# Fitting a minibinder to a ricin B lectin domain

A phenylalanine sits on a surface loop of our target, a ricin B lectin domain-containing protein from Sistotremastrum. Around its aromatic ring lies a mix of nonpolar side chains and asparagines, which a 74-residue minibinder faces with its second and third helices.

Target sequence: MSLSHLPPGPYFISHDNSHQCIIIPDPTIPGTAVVARTEFDRKTKAKWFFDPSVNGTYQIRSRTDHWYLMPGPGGVVVATVPFNWAVEPAGDDNFRIKFPFNDLVLFVPKETSDDEFGDSPVLIQPAEGLDGELWTLVPAKNLHGI

Starting binder: MEIEEAKKFARELLKNYGVDEIEEFKEQASKIQEFILEFIEKEGASSEEIKELAELFNKLQQKIDSLFKEKQKQ

Modelled complex:
Amino acid sequence: MSLSHLPPGPYFISHDNSHQCIIIPDPTIPGTAVVARTEFDRKTKAKWFFDPSVNGTYQIRSRTDHWYLMPGPGGVVVATVPFNWAVEPAGDDNFRIKFPFNDLVLFVPKETSDDEFGDSPVLIQPAEGLDGELWTLVPAKNLHGI
Amino acid sequence: MEIEEAKKFARELLKNYGVDEIEEFKEQASKIQEFILEFIEKEGASSEEIKELAELFNKLQQKIDSLFKEKQKQ
């Protein structure tokens, strides 16, 4: 199967067949660690563009703030500078989101926090073939208007 | 190893590897990335440090891409 260009988006970055999505929680500012959350309202920052970069990598940018997913404290943060992610098919319309030249993948543990929303951290760790490494890119509807 | 020493070592990798050493470069870059990620998980990082690390990680990737393209021309 040849790899084709992934349309830029926007997408929900969904884990467990759309049960959890990567979102920017409050406070929604640079440096904030993203989390995986099951239920969220329309104001929650959950939509991402995949901007093509070198050698088939992507810079993953928030739809509203144009901040990028970047390794940082807590696993993955939003930042004002881009990072080049590999987005690799992993079967059954799933993808791994990872470092381009090694096996460090975005991973969601099965445990959730006791907070109001039951958020899970989004971590970076060596791939082990776990379900928490698998993501679906779900096209997000545009809001009405321009 | 301190974070500043890791950054210095990464910059030395960018200078000292050619096309014949691409797999060794990938291995060393990966070890440095893992160390830096573990360090910032334990110690945190400021916004300025995150920007610096983003630029460094992207340069390591660009070097790998450049070496691979050069090897294909051989």
């Amino acid at each position: 199967m040849s790899l084709s260009h992934l349309p830029p988006g926007p997408y929900f970055i969904s884990h467990d067949n759309s049960h959890q999505c990567i979102i920017i929680p409050d406070p929604t500012i640079p440096g904030t660690a993203v989390v995986a959350r099951t239920e969220f309202d329309r104001k929650t920052k959950a939509k991402w563009f995949f901007d093509p970069s070198v050698n088939g990598t992507y810079q993953i940018r928030s739809r509203t703030d144009h901040w990028y997913l970047m390794p940082g404290p807590g696993g993955v943060v939003v930042a004002t500078v881009p990072f080049n992610w590999a987005v690799e098919p992993a079967g059954d319309d799933n993808f791994r989101i990872k470092f381009p030249f090694n096996d460090l993948v975005l991973f969601v543990p099965k445990e959730t926090s006791d907070d109001e929303f039951g958020d899970s951290p989004v971590l970076i760790q060596p791939a082990e073939g776990l379900d928490g490494e698998l993501w679906t890119l779900v096209p997000a509807k545009n809001l009405h208007g321009i | 190893m301190e974070i500043e020493e890791a950054k210095k070592f990464a910059r030395e990798l960018l200078k000292n590897y050619g096309v014949d050493e691409i797999e060794e470069f990938k291995e060393q870059a990966s070890k440095i990335q893992e160390f830096i990620l573990e360090f910032i998980e334990k110690e945190g990082a400021s916004s300025e440090e995150i920007k610096e690390l983003a630029e460094l990680f992207n340069k390591l990737q660009q070097k790998i891409d450049s070496l691979f393209k050069e090897k294909q021309k051989q």

All structures and binding outcomes here are computed predictions, not measurements. Each candidate is made from, and compared with, the best design so far, called the parent.

## Helix 2 and the target's Pro71

What happens when the binder takes Leu37→His and Asn58→Ser together? The candidate scores far below the parent. Leu37, on helix 2, originally rests against target Pro71 and Phe99, while Asn58, on helix 3, hydrogen-bonds to the backbone of target Pro82. The mutant cannot be placed reliably, and either change could be responsible.

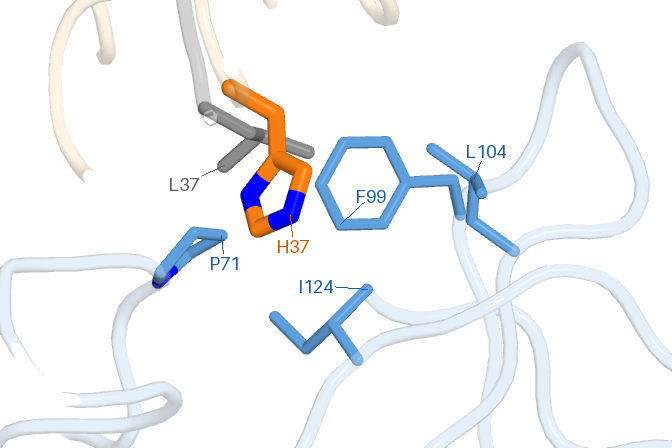
Binder Leu37→His, with the old side chain in gray, the new one in orange, and target Pro71, Phe99, Leu104 and Ile124 in blue. Dashes in these pictures mark polar contacts in a single prediction; the text goes by what most predictions agree on, which may be fewer bonds.

How does Leu37→Gln fare alone? It also scores far below the parent, with no dependable bound structure. Glutamine puts a polar amide where leucine meets the rings of target Pro71 and Phe99, which suggests that this spot prefers hydrocarbon.

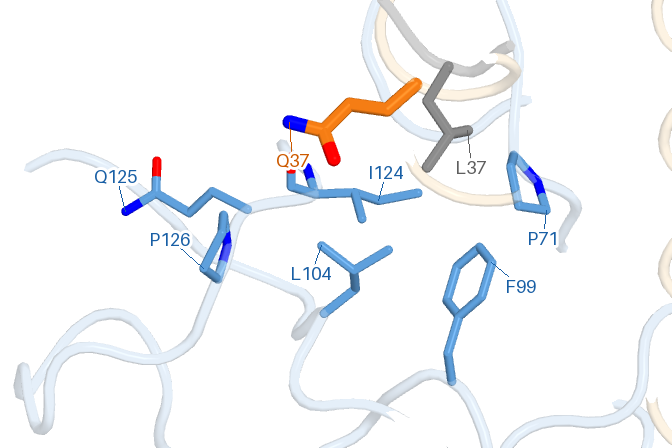
Leu37→Gln laid onto the parent's pose, near target Pro71, Phe99 and Leu104.

## The start of helix 3

What about Ser47→Leu with Lys51→Glu? This pair scores far above the parent and takes its place. Binder Ser47 has no consistent partner, whereas leucine reaches target Pro30 and Gly31. Glu51 keeps the lysine's contact with target Val81 and adds Met70. Broader packing plausibly explains the gain, though neither mutation can claim it alone. Meanwhile, binder Gln33 shifts its hydrogen bond from target Asn102 to the backbone of Phe101, the loop phenylalanine.

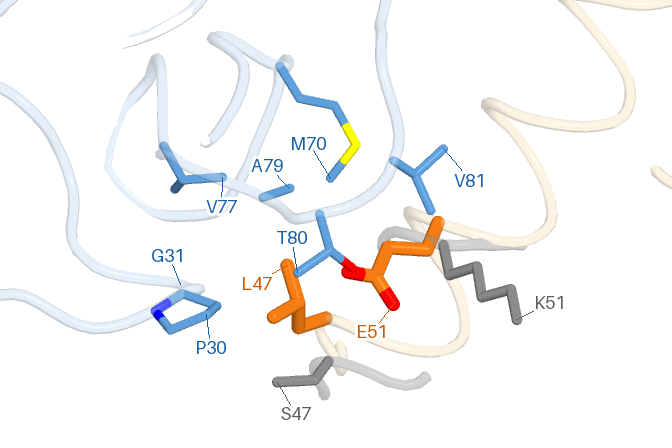
Ser47→Leu and Lys51→Glu beside target Pro30, Gly31, Met70 and Val81.

And if the next mutation is Leu47→Asp? The result scores far below the new parent and has no trustworthy docking position. A short, charged side chain is probably a poor cover for target Pro30 and Gly31, since it must shed water for little in return.

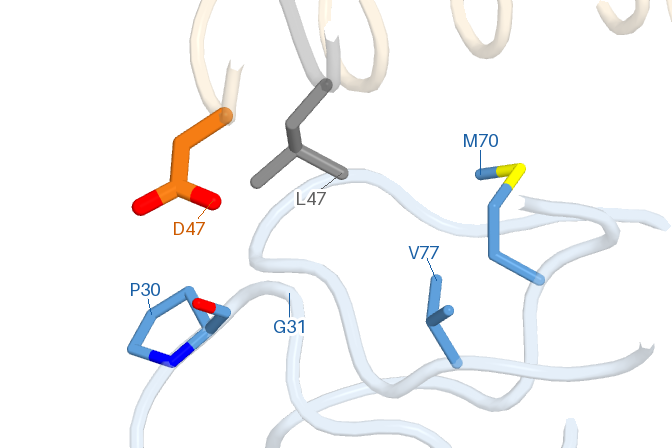
Leu47→Asp beside target Pro30, Gly31, Met70 and Val77.

## The target loop from Phe99 to Asn102

What do Gln33→Glu and Glu51→Asp do together? They score below the parent. Like glutamine, Glu33 lies along target residues 99 to 102 and bonds to the Phe101 backbone, and it adds a hydrogen bond with Asn102. The shorter Asp51 keeps target Val81 but loses Met70. The cost could lie in that lost reach or in the new charge against the loop.

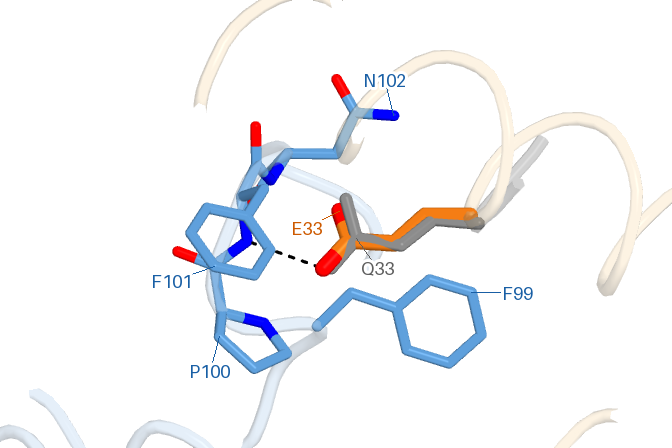
Gln33→Glu with target Phe99, Pro100, Phe101 and Asn102.

Where does Gln33→Arg land on its own? Far below the parent. Glutamine fits along the target loop and hydrogen-bonds to its backbone, while the arginine variant yields no convincing complex. Its extra length, its charge or both may be hard to accommodate.

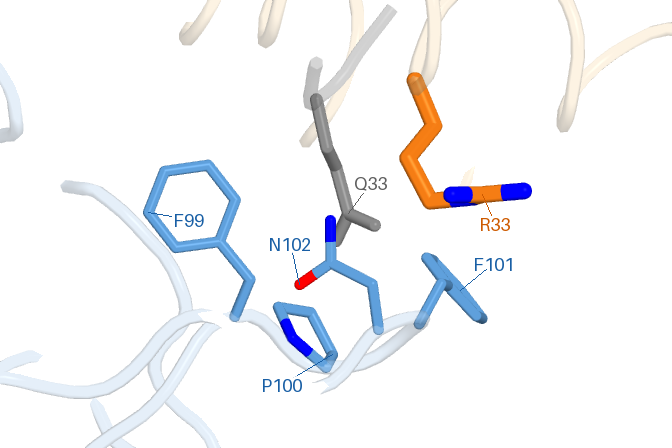
Gln33→Arg beside the target loop from Phe99 to Asn102.

How about Gln33→Tyr with Glu55→Gln? The candidate scores far below the parent. Tyrosine touches target Phe99 and Phe101 but gives up Pro100, Asn102 and the backbone hydrogen bond. Binder residue 55 now only grazes target Val81, and binder Glu51 trades target Met70 for a hydrogen bond to Thr80. Aromatic contact apparently does not repay these losses.

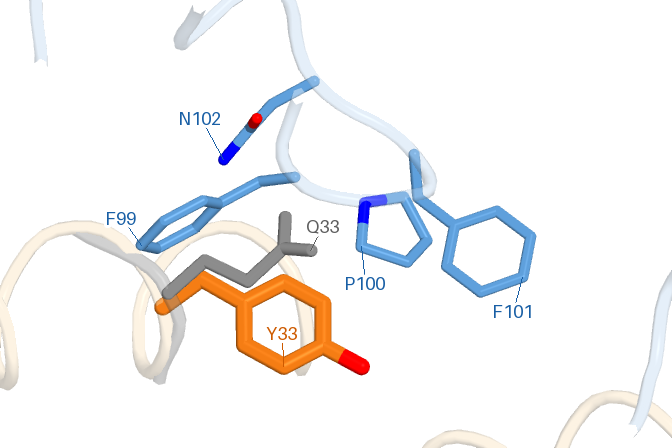
Gln33→Tyr with target Phe99, Pro100, Phe101 and Asn102.

What follows from Lys26→Leu and Gln33→Thr? Together they score far below the parent. Binder residue 26 meets target Phe101 either way. Threonine keeps target Phe99 and hydrogen-bonds to Asn102, but loses Pro100 and Phe101, so it may be too short to span the loop as glutamine does.

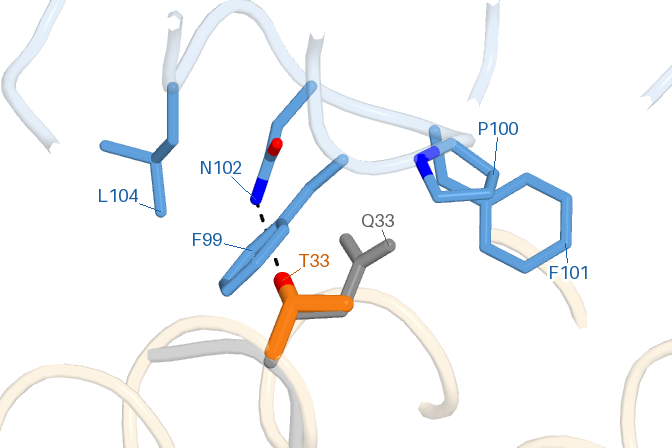
Gln33→Thr near target Phe99, Phe101, Asn102 and Leu104.

## Around the target's asparagines

How does the binder respond to Leu37→Ile and Gln61→Lys? It scores far below the parent. In this parent Leu37 lies against target Leu104 and Ile124, whereas isoleucine meets Pro71 and Phe99. Lys61 spreads across target Val54, Asn55, Thr57, Pro100 and Phe101, but Gln61's hydrogen bonds to target Asn55 and Asn84 vanish. Those bonds may matter more than breadth of contact, although the isoleucine could also contribute.

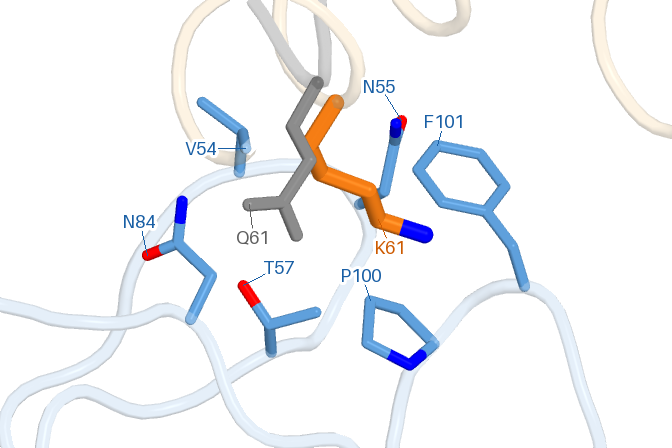
Gln61→Lys among target Val54, Asn55, Asn84 and Phe101.

What comes of Ile64→Val with Asp65→Phe? This one scores below the parent. Valine preserves isoleucine's contact with target Phe101, while Phe65 keeps target Asn55 but loses Val54. A large nonpolar ring may suit that asparagine poorly, or the smaller valine may cover Phe101 less well.

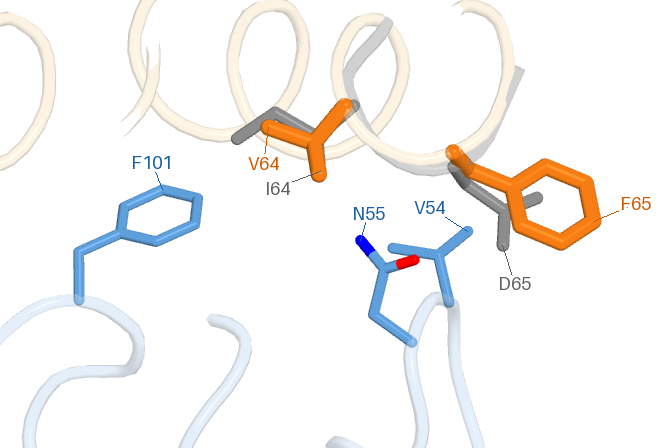
Ile64→Val and Asp65→Phe with target Val54, Asn55 and Phe101.

And Glu34→Pro with Gln62→Glu? The pair falls far below the parent. Glu34's hydrogen bond to target Asn102 gives way to a glancing touch, while binder residue 62 only brushes target Val54 in either form. Proline lacks the backbone NH that helices rely on, so it may also unsettle helix 2.

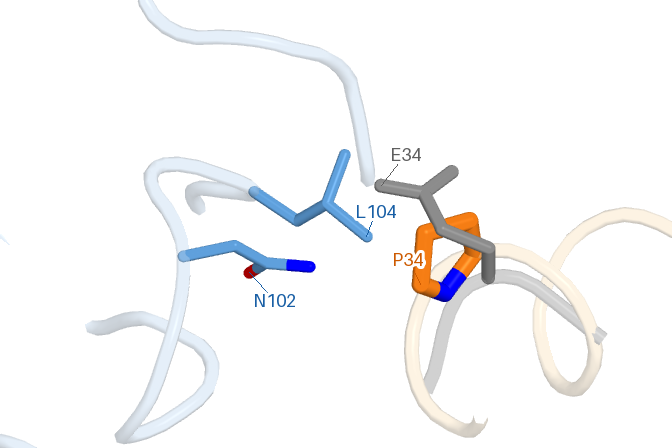
Glu34→Pro near target Asn102 and Leu104.

Where do Glu34→Tyr and Asp65→Ser leave the design? It scores below the parent. Tyrosine leans on target Asn102 and Leu104 without glutamate's hydrogen bond, and serine hardly reaches aspartate's partners, target Val54 and Asn55. New hydrogen bonds from binder Ser30 to target Asn102 seem not to compensate.

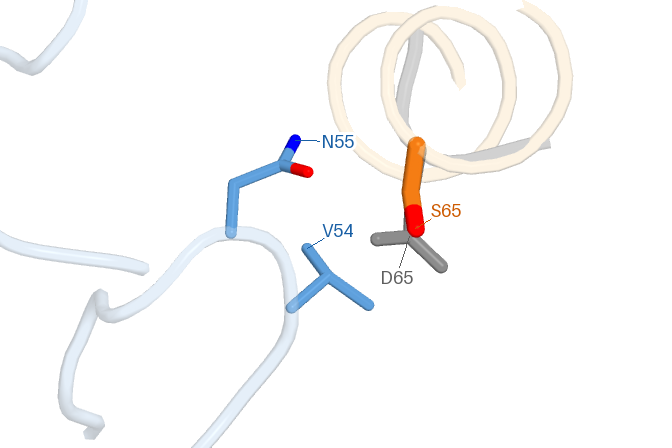
Asp65→Ser near target Val54 and Asn55.

What is the effect of Ser30→Trp and Asn58→Asp? They score far below the parent, and the binder's placement becomes uncertain. Tryptophan may crowd target Phe101, which Ser30 already touches. Asn58 hydrogen-bonds to target Asn84 and the Pro82 backbone, and a charged aspartate cannot donate to that backbone carbonyl. Either problem could explain the drop.

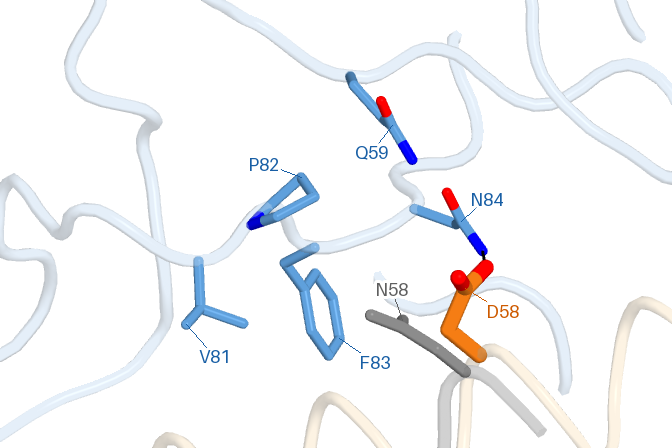
Asn58→Asp with target Val81, Pro82, Phe83 and Asn84.

How does Gln33→Tyr do alongside Glu55→Asp? This candidate, too, scores far below the parent. Tyrosine again meets target Phe99 and Phe101 without the backbone bond, and Asp55 loses hold of target Val81. Both tyrosine candidates also weaken the contact at binder position 55, so the two effects remain entangled.

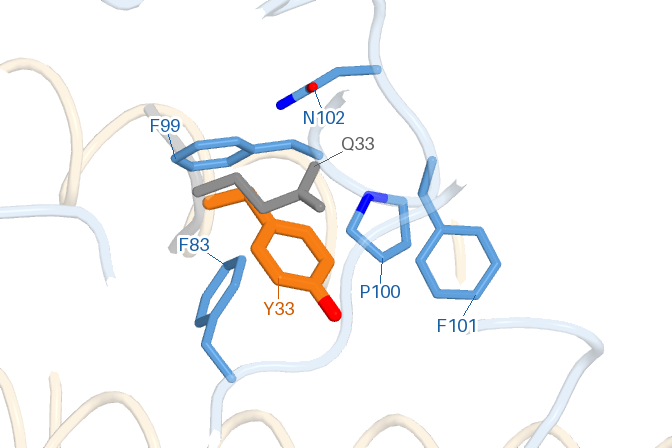
Gln33→Tyr among target Phe83, Phe99, Phe101 and Asn102.

What about Ala29→Thr with Asp65→Glu? The combination scores above the parent and is carried forward. Threonine settles against target Phe101, which alanine only skims. Glutamate, one carbon longer than aspartate, keeps target Val54 and hydrogen-bonds to the Asn55 backbone. Extra reach at either site may help, even as binder Leu47 loses target Gly31, and binder Ile50 and Ala54 ease away from target Met70.

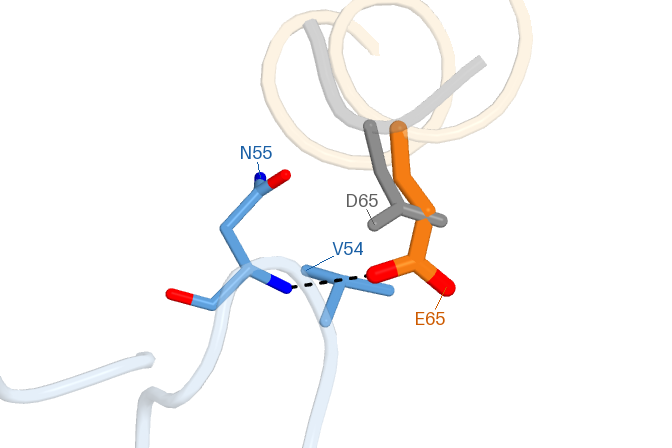
Asp65→Glu near target Val54 and Asn55.

## The patch around target Met70 and Phe83

What does Ile36→Met do? It scores far below the updated parent. Methionine keeps target Pro71 but exchanges Phe99 for Phe83. Elsewhere, the contacts with target Gly31 and Met70 return, while binder Gln33 loses target Asn102. These mixed changes do not explain so large a drop.

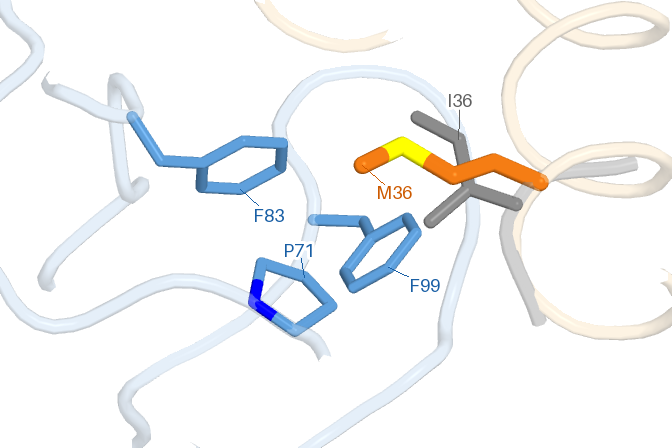
Ile36→Met with target Pro71, Phe83 and Phe99.

How does the binder's Ala54→Val fare? It scores above the parent and replaces it. Alanine scarcely reaches target Met70 and Val81, while valine nestles against both and adds Phe83. Its extra methyl groups probably fill a nonpolar gap. The surroundings shift too: binder Leu37 gains target Phe99 and binder Leu47 gains target Pro30 and Gly31, while binder Ile36 loses target Pro71 and Phe99.

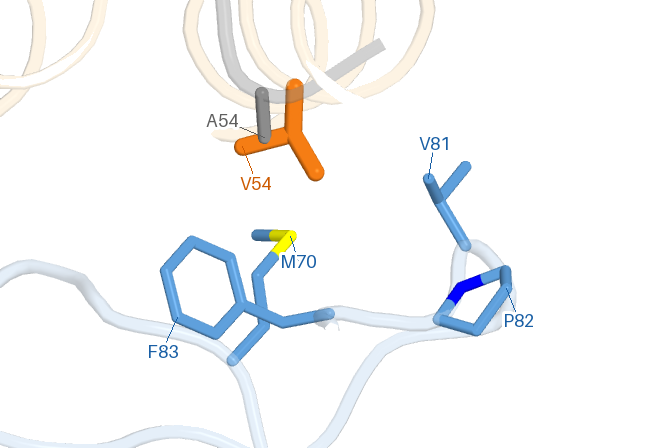
Binder Ala54→Val beside target Met70, Val81, Pro82 and Phe83.

What happens with Asn58→Met? The candidate scores far below the parent, with no reliable bound arrangement. Methionine cannot reproduce asparagine's hydrogen bonds to target Asn84 and the Pro82 backbone. This lone mutation points to a need for the amide, consistent with the earlier serine and aspartate candidates.

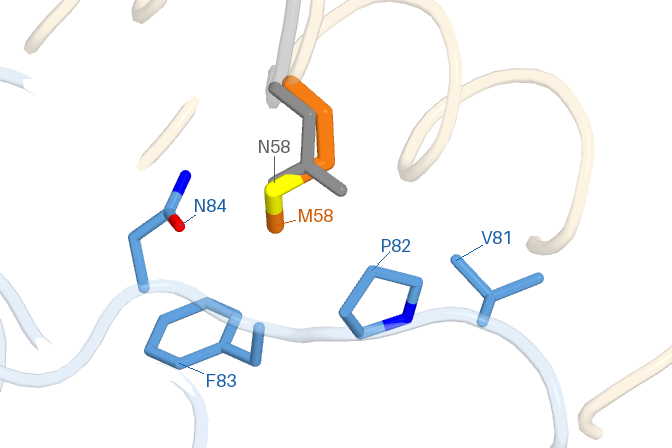
Asn58→Met laid onto the parent's pose, near target Val81, Pro82, Phe83 and Asn84.

## The whole interface

The best design is the Ala54→Val candidate, which also carries Ala29→Thr, Ser47→Leu, Lys51→Glu and Asp65→Glu. It scores far above the starting binder, and its interface is predicted with confidence.

Final binder: MEIEEAKKFARELLKNYGVDEIEEFKEQTSKIQEFILEFIEKEGASLEEIEELVELFNKLQQKIESLFKEKQKQ

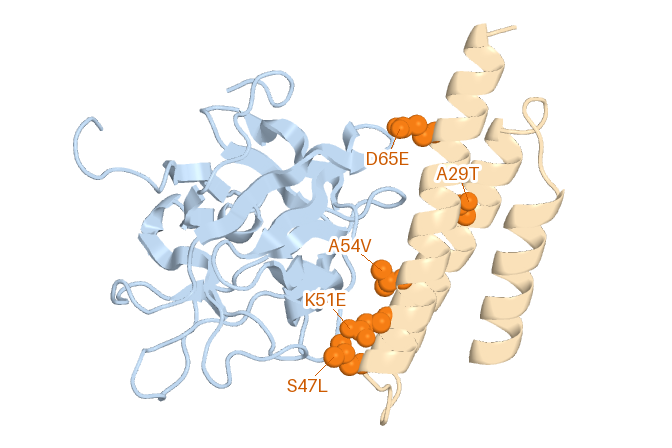
The final complex, with the target in pale blue, the binder in pale orange and side chains that differ from the start as orange spheres.

The predictions favor a binder that covers the target's nonpolar patches with modest aliphatic side chains: Leu37 at target Phe99 and Leu104, Leu47 at target Pro30 and Gly31, and binder Val54 at target Met70, Val81 and Phe83. Binder Thr29, Phe57 and Ile64 gather around target Phe101, though Phe57 is never varied. Isoleucine is favored over methionine at binder position 36.

They also favor neutral amides where the target offers hydrogen bonds: binder Gln33 for the target's Phe101 backbone, and binder Asn58 for its Pro82 backbone and Asn84. With support only from paired mutations, they lean toward binder Gln61 beside target Asn84, and toward glutamates at binder positions 34, 51, 55 and 65, long enough to reach the surface.

The clearest things to avoid in the binder, by these predictions, are a polar side chain at 37, aspartate at 47, arginine at 33 and loss of the amide at 58. Other replacements for Gln33, and proline within helix 2, also look unfavorable.